Designing a minibinder against a Pseudomonas YezG family antitoxin

An isoleucine in a loop, with aspartates close on either side, marks this site on the YezG family antitoxin from Pseudomonas sp. GD03985. The starting design is a 93-residue minibinder. Every structure and outcome here comes from computer modelling, and none from an assay.

Target sequence, possibly one domain of the protein: MTPKIEESYREIAISVYNELPEIGWKKAVYTYQVICGYSSQNGYFLSSEGQRSKTFVIDGAGFDALLQLRDEMAAQHASGQAWYTANFSLTPDGKFNFDFDYDHLPTFDIMPDPEDWLEEFKKYPRPELQAQIQDWIDGRVPDKDWRLLVERLEQLASH

Starting binder: DEVSIDVRIARAENGALLVVTVTYERDEDGDILTVTIRLASEDAELLREAAEDAEEEVGMEIVEETDDVVILRAEIDEETLREFLRRYRLFRQ

Backbone model:
Amino acid sequence: MTPKIEESYREIAISVYNELPEIGWKKAVYTYQVICGYSSQNGYFLSSEGQRSKTFVIDGAGFDALLQLRDEMAAQHASGQAWYTANFSLTPDGKFNFDFDYDHLPTFDIMPDPEDWLEEFKKYPRPELQAQIQDWIDGRVPDKDWRLLVERLEQLASH
Amino acid sequence: DEVSIDVRIARAENGALLVVTVTYERDEDGDILTVTIRLASEDAELLREAAEDAEEEVGMEIVEETDDVVILRAEIDEETLREFLRRYRLFRQ
């Protein structure tokens, strides 16, 4: 783990921690899903009684650190791939964990346009998917349902 | 039943970053979103332009404003929100 990645981890952990009450929580969970220029985040904590908080998001240094982390990890990856999902957890003793998913395309509740996916694959290529994305943009994919297209992309990515 | 998702779009138009954070809750039928949008940028002109666009084009109401953050609220459908977010795609180059 490089110093730049370690700094990003620290900034993210601090930003999540700053969204939490001082006491009365036992676990914070933060999920960040991303493609180039389009992302979603969902953070919450469990109270000491196990009650889920309202959703929080992070901003500022922590959000900047997520963007930098993705690019830095992709630059260090043997095939130049970037992850799509970062799962972060934190406990009151200051222990935290990251888990990164490189394999499953994000499923967004509010789906991005086909052009957003094309932009992602230009930067972080998945050659097995490029033809399907281009057909989609060119109108050769019959599409009453954006979710169907995402399912097809996930099938190809699992190859 | 509360559903909250954040969609963030980072943009570098002139080297500046605009962060668009969307938190929303769907109504019972799923047709209407109660949306809170947080716009953040150190570039005051970029922030002002984005906030004016949200007010004028989407009819969102500014509910908080600082030097580098504007928070807006609206009740809109999903397609209207998607159209708003598409505007920031055009500036990502």

That isoleucine is the target's Ile110, flanked by Asp109 and Asp113. The site also includes a strand running from Tyr38 to Asn42, a loop carrying Asp59, and the helical residues Phe63 and Asp116. The binder initially lays its first strand near the target's strand and points arginines at the aspartates. Each round mutates the current lead, the best binder so far, and is judged against it.

Round 1. What happens with E2N and L33Y, both in binder loops?

Prediction: The pair is strongly deleterious and is dropped. Binder Glu2 has no lasting target contact, and Leu33 only grazes the target's Ile110. The variant cannot be placed reliably on the target, so contacts cannot show which mutation is responsible.

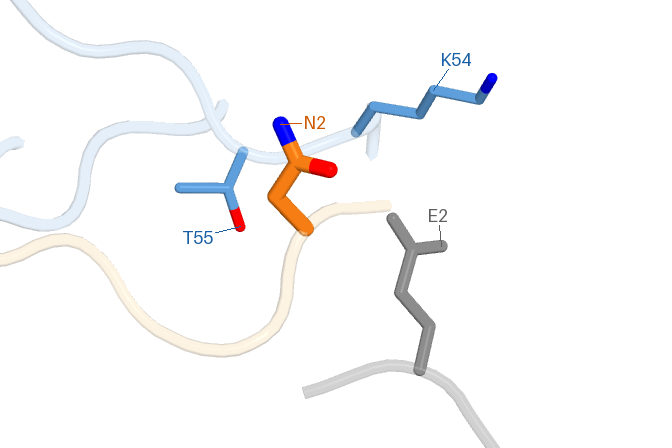
E2N near target Lys54 and Thr55, with the variant laid onto the earlier pose; in close-ups the old side chain is gray, the new one orange and target residues blue. These views use one predicted model apiece and draw its polar contacts as dashes; the description keeps to bonds found in a majority of the models.

Round 2. How does E2Q fare with R82M, in the binder's second helix?

Prediction: The variant scores about level, and the lead stays. Binder Gln2 brushes the target's Asn42 and Thr55. Met82 still rests against target Ile110 but lacks the arginine's salt bridge to Asp113 and hydrogen bond to the Met111 backbone. Those polar links therefore seem dispensable here.

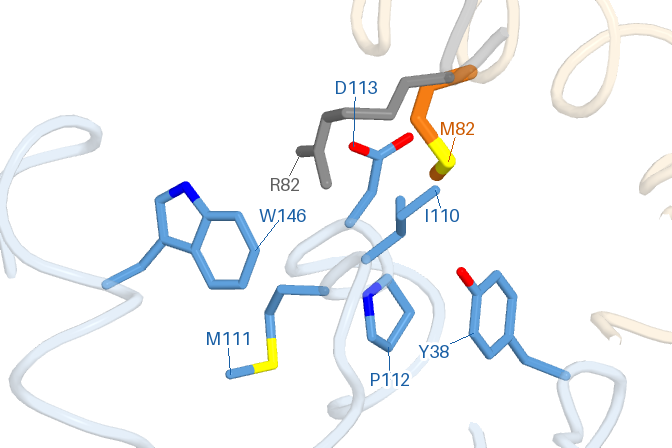
R82M with target Ile110, Met111 and Asp113.

Round 3. What follows from D6Y and R8M in the first strand, with A40N in the third?

Prediction: The set is unfavorable and is discarded. Binder Tyr6 trades the aspartate's hydrogen bond to target Gln41 for contact with Tyr38, Ser40, Phe108 and Ile110, plus hydrogen bonds to the Asp109 and Ile110 backbone. Met8 gives up the arginine's contact with target Phe63 and merely skims Gly37. Position 40 makes no steady contact either way. A well-connected new side chain does not guarantee a better design.

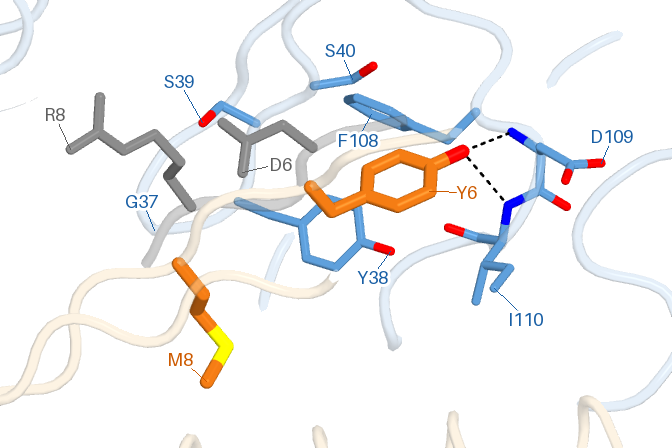
D6Y and R8M with target Gly37, Tyr38, Phe108 and Ile110.

Round 4. What about I5L in the first strand, with V19R and T21M in the second?

Prediction: The variant scores above the lead and replaces it. Where binder Ile5 is only in light contact, Leu5 lies against the target's Gln41 and Val57 and pairs its backbone with Gln41. Arg19 exchanges the valine's faint touch on target Phe63 for a salt bridge to Asp64, and Met21 reaches target Asp59, which the threonine does not. Better strand pairing and charge matching may both help, but the credit cannot be divided.

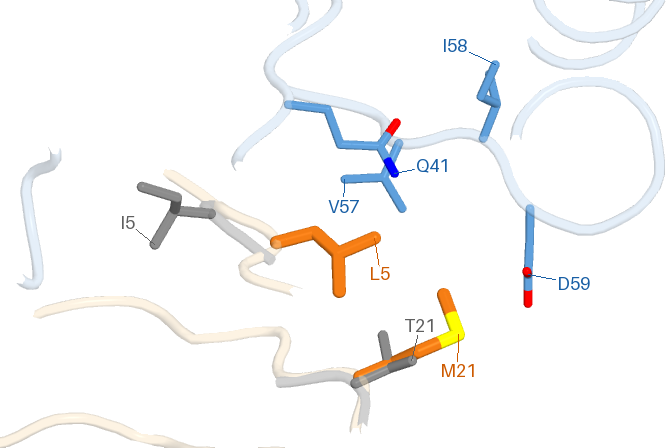
I5L and T21M with target Gln41, Val57 and Asp59, the old binder laid onto the new pose.

Round 5. How do D6N and R8L affect the first strand?

Prediction: The pair is neutral and is not kept. In the current lead, binder Asp6 hydrogen-bonds to target Tyr38, while Arg8 leans on that ring and forms a salt bridge with Asp116. Asn6 keeps only light contacts, and Leu8 holds the ring without the bridge. Binder Leu5 loses its backbone bond, but Leu81 settles against target Ile110, so nonpolar contact may offset the polar losses.

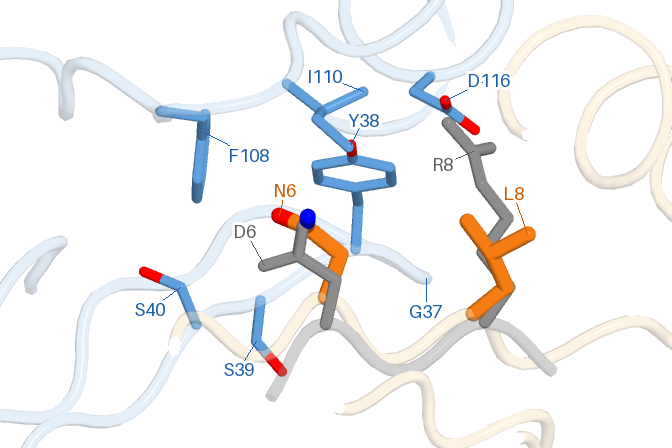
D6N and R8L with target Tyr38, Ser39 and Asp116.

Round 6. What comes of V7R in the first strand and L81F in the second helix?

Prediction: Modelled binding is weaker, so the lead stands. Binder Arg7 retains contact with target Phe63 and gains a salt bridge to Asp59, but the valine's backbone pairing with Ser39 disappears. Phe81 meets target Ile110 more fully than the leucine does. Perhaps strand pairing is worth more than these additions.

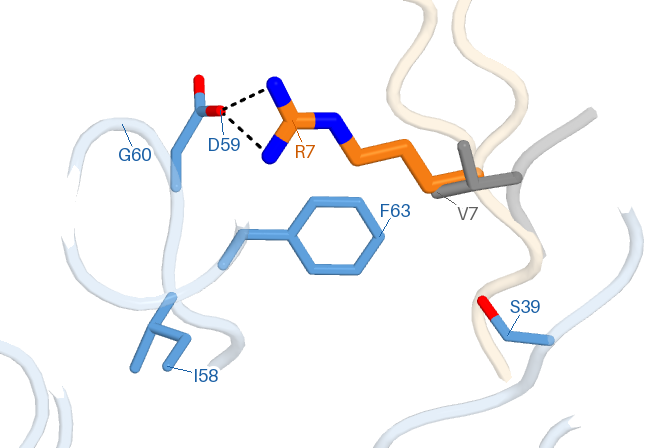
V7R with target Ser39, Asp59 and Phe63.

Round 7. How does R8A fare alongside E78Q, in the second helix?

Prediction: The variant scores below the lead and is set aside. Binder Ala8 is too short to keep the arginine's contacts with target Tyr38 and Asp116, and only brushes Gly37. Gln78 touches target Ile110 as the glutamate does. Since leucine is tolerated at position 8 in round 5, losing the ring contact may matter more than losing the charge.

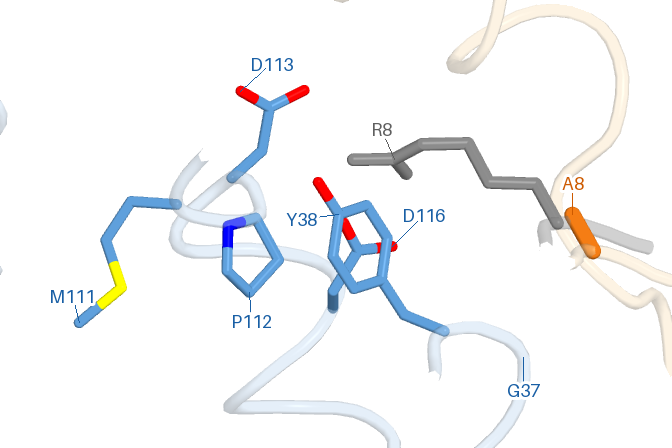
R8A with target Gly37, Tyr38 and Asp116.

Round 8. What do the neighbouring strand mutations D6E and V7L do?

Prediction: They are computed to make little difference, and the lead is unchanged. Binder Glu6 stays against target Tyr38 without the aspartate's hydrogen bond, and Val3 leaves target Thr55. Leu7 preserves both the backbone pairing with target Ser39 and the contact with Phe63, which may explain why the pair is tolerated.

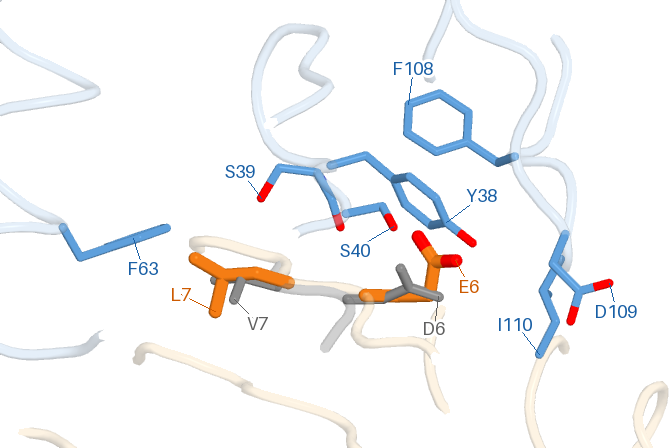
D6E and V7L with target Tyr38, Ser39 and Phe63.

Round 9. What happens with S4A in the first strand and R82K in the second helix?

Prediction: The pair is beneficial and is carried forward. Binder Arg82, which by now sits near the target's like-charged Arg147, becomes a lysine resting on Ile110. Where binder Ser4 only grazes target Gln41, Ala4 makes backbone hydrogen bonds to Ser40 and Gln41.

The pose also shifts. Binder Val3 moves to target Asp109, Leu5 moves from Gln41 to Ile110, and Asp6 pairs with the Ser39 backbone. The new strand alignment and relief of repulsion are both plausible causes.

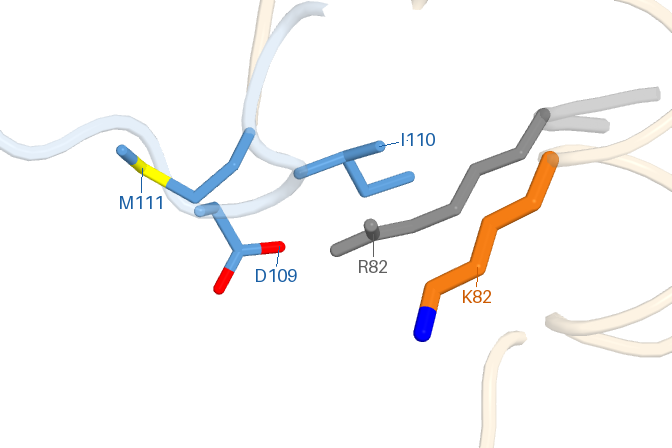
R82K with target Asp109, Ile110 and Met111.

Round 10. How do R26F, in a loop, and R38E, in the third strand, fare?

Prediction: The variant scores far below the lead and is dropped. Binder Arg26 and Arg38 form salt bridges with the target's Asp109 and Asp59 respectively. One mutation removes a positive charge and the other reverses one, and no dependable pose emerges. Poor charge matching to this acidic surface is a likely reason.

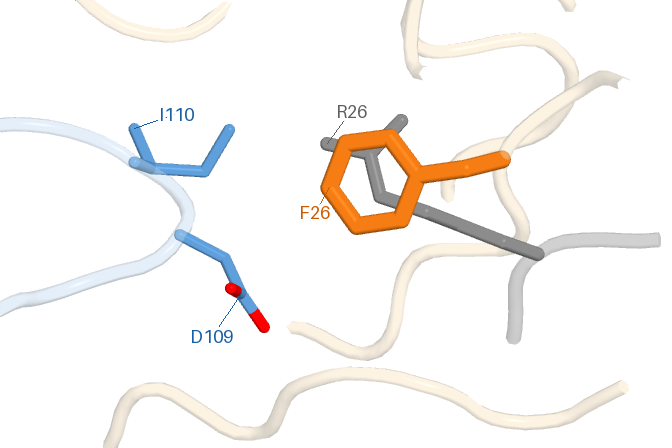
R26F with target Asp109 and Ile110.

Round 11. What follows from V3L and A4V in the first strand, with R89V in the second helix?

Prediction: Computed binding weakens, and the lead remains. Binder Leu3 loses the valine's contact with target Asp109, and Val4 loses the alanine's backbone bonds to Ser40 and Gln41. Val89 cannot replace the arginine's salt bridges to target Asp113 and Asp116. New contacts from binder Arg19 to target Asp64 and from Met21 to Asp59 apparently do not compensate.

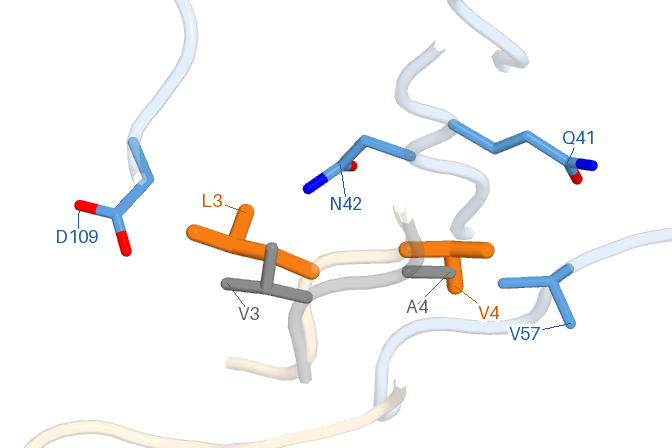
A4V and V3L with target Gln41, Asn42 and Asp109.

Round 12. What about R26K in the loop with L85N in the second helix?

Prediction: The effect is strongly unfavorable, and neither mutation is kept. Binder Lys26 preserves the salt bridge to target Asp109, but Asn85 loses the leucine's light contact with Tyr38 and Ile110. The pose shifts, undoing binder Ala4's backbone bonds while Val7, Arg8 and Ile9 find new contacts. A polar side chain facing a nonpolar patch is the likelier culprit, though it is not tested alone.

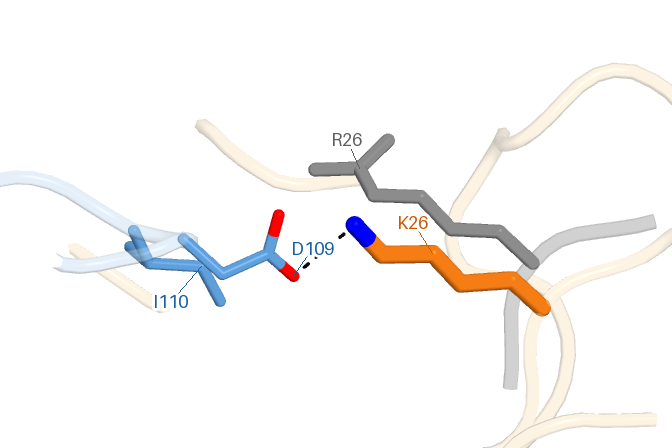
R26K with target Asp109 and Ile110.

Round 13. How does loop mutation E2R combine with E78S and R89K in the second helix?

Prediction: The combination is deleterious and is discarded. Binder Arg2 skims more of the target around Thr55 than the glutamate does, while Ser78 loses a faint contact with Ile110. Lys89 keeps the charge but neither salt bridge to target Asp113 and Asp116, suggesting that arginine's reach and geometry matter. The pose shifts too, breaking binder Arg38's bridge to target Asp59.

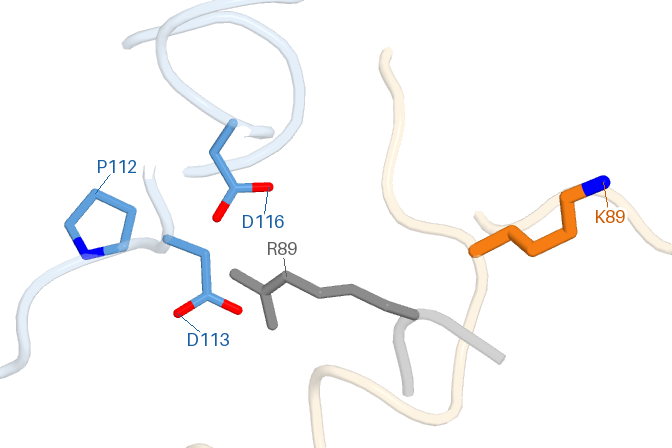
R89K with target Pro112, Asp113 and Asp116.

Round 14. What do V22I in the second strand and E57R in the first helix do?

Prediction: The variant scores below the lead, which stays. Neither position touches the target steadily, before or after, so direct contacts offer no explanation. The effect may be indirect, as binder Val3 and Leu81 lose target Asp109 and Ile110, and Ala4 loses its bond to Ser40.

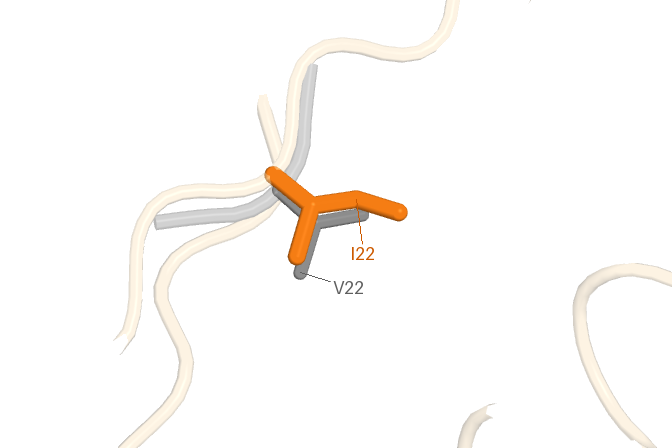
V22I, with no target residue close enough to be drawn.

Round 15. What comes of V3E in the first strand and R19Y in the second?

Prediction: Expected binding is weaker, and the pair is dropped. Binder Glu3 leaves target Asp109, where the valine sits, possibly through like-charge repulsion. Arg19 in the current lead bridges to target Asp59 and lies against Phe63, whereas Tyr19 only grazes Asp64. Binder Ala4's backbone bonds also vanish, although Lys82 gains a hydrogen bond to the target's Met111 backbone.

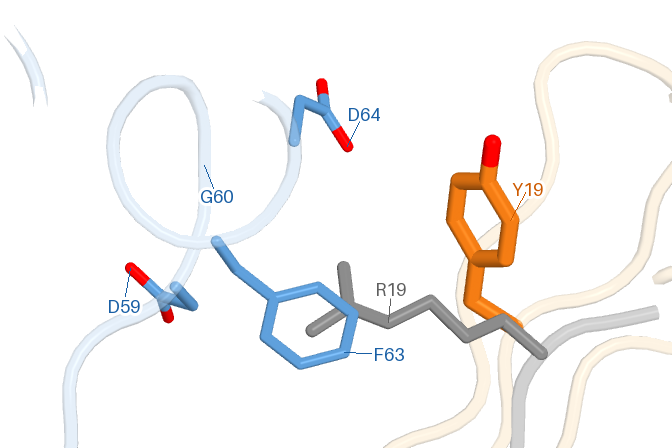
R19Y with target Asp59, Phe63 and Asp64.

Round 16. How do R38P in the third strand and L85A in the second helix fare?

Prediction: They are strongly deleterious and are not retained. The model finds no reliable placement. Proline removes the charge that pairs binder Arg38 with target Asp59 and may disrupt the strand, while alanine shortens the side chain facing target Tyr38 and Ile110. Either could be responsible.

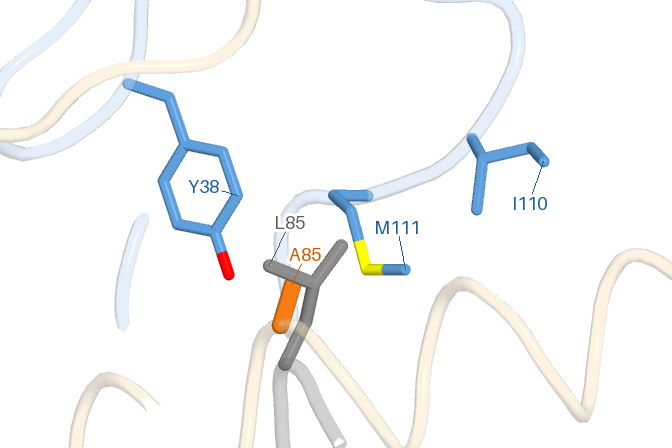
L85A with target Tyr38, Ile110 and Met111.

Round 17. What happens when E2Q accompanies D6A, in the first strand?

Prediction: The result is unfavorable, so the lead holds. Binder Gln2 loses light contacts with target Asn42 and Thr55. Ala6 touches target Tyr38 in place of the aspartate's contact with Phe63 and backbone bonds to Ser39. Binder Ala4 loses its bonds too, and Val3 and Leu5 return to earlier partners, suggesting that the strand slips back toward its former alignment.

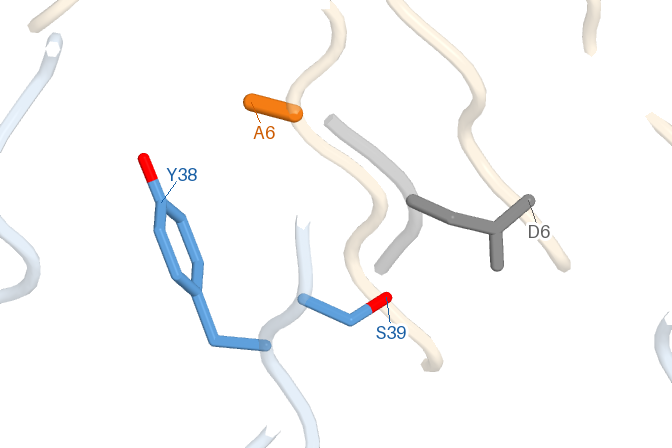
D6A with target Tyr38 and Ser39, the old binder laid onto the new pose.

Round 18. What follows from E42D in a loop and L85I in the second helix?

Prediction: The pair is favorable and becomes the lead. Binder position 42 makes no steady target contact with either side chain. Ile85 sits against target Ile110, which the leucine only brushes, and binder Asp1 gains contact with target Thr55. A closer nonpolar fit is the natural inference, although E42D may act indirectly.

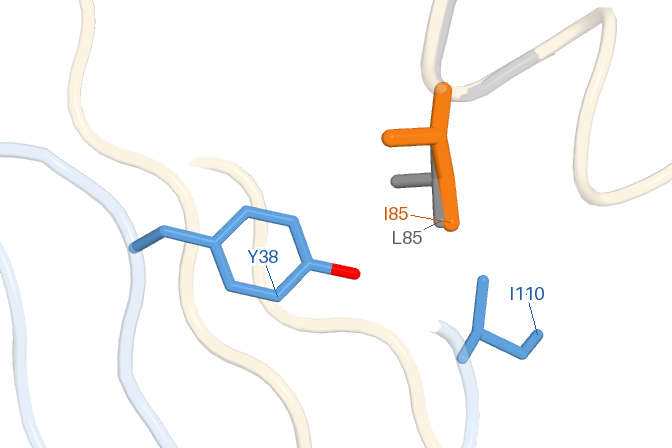
L85I with target Tyr38 and Ile110.

The best design overall carries S4A, I5L, V19R, T21M, E42D, R82K and L85I. It scores far above the start, and its interface is predicted with confidence.

Final binder: DEVALDVRIARAENGALLRVMVTYERDEDGDILTVTIRLASDDAELLREAAEDAEEEVGMEIVEETDDVVILRAEIDEETLKEFIRRYRLFRQ

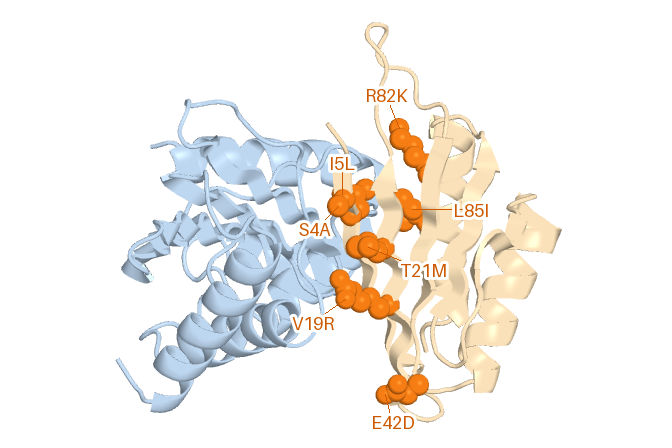
The final complex, with the target pale blue, the binder pale orange and side chains that differ from the start as orange spheres.

The predictions favor a binder whose first strand pairs with the target's backbone, Ala4 with Gln41, Asp6 with Ser39 and Arg8 with Gly37. Along that strand they favor a small residue at position 4, valine at 3, and nonpolar side chains at 5 and 7, facing target Ile110 and Tyr38. Binder Asp6 and Arg19 cover target Phe63.

Around the target's Ile110, the preference is for close nonpolar contact, supplied by binder Leu5, Tyr24, Leu81, Ile85 and the hydrocarbon stem of Lys82. For the acidic rim it is arginine: binder Arg26 for target Asp109, Arg86 and Arg89 for Asp113, and Arg89 and Arg92 for Asp116.

Variants fare worse in the model when they put a small or polar residue at binder position 85, alanine at 6 or 8, or a substitute for arginine at 19, 26, 38 or 89. Each such mutation comes with others, so these cautions remain inferences. Above all, the predictions favor keeping the strand paired and Ile110 covered.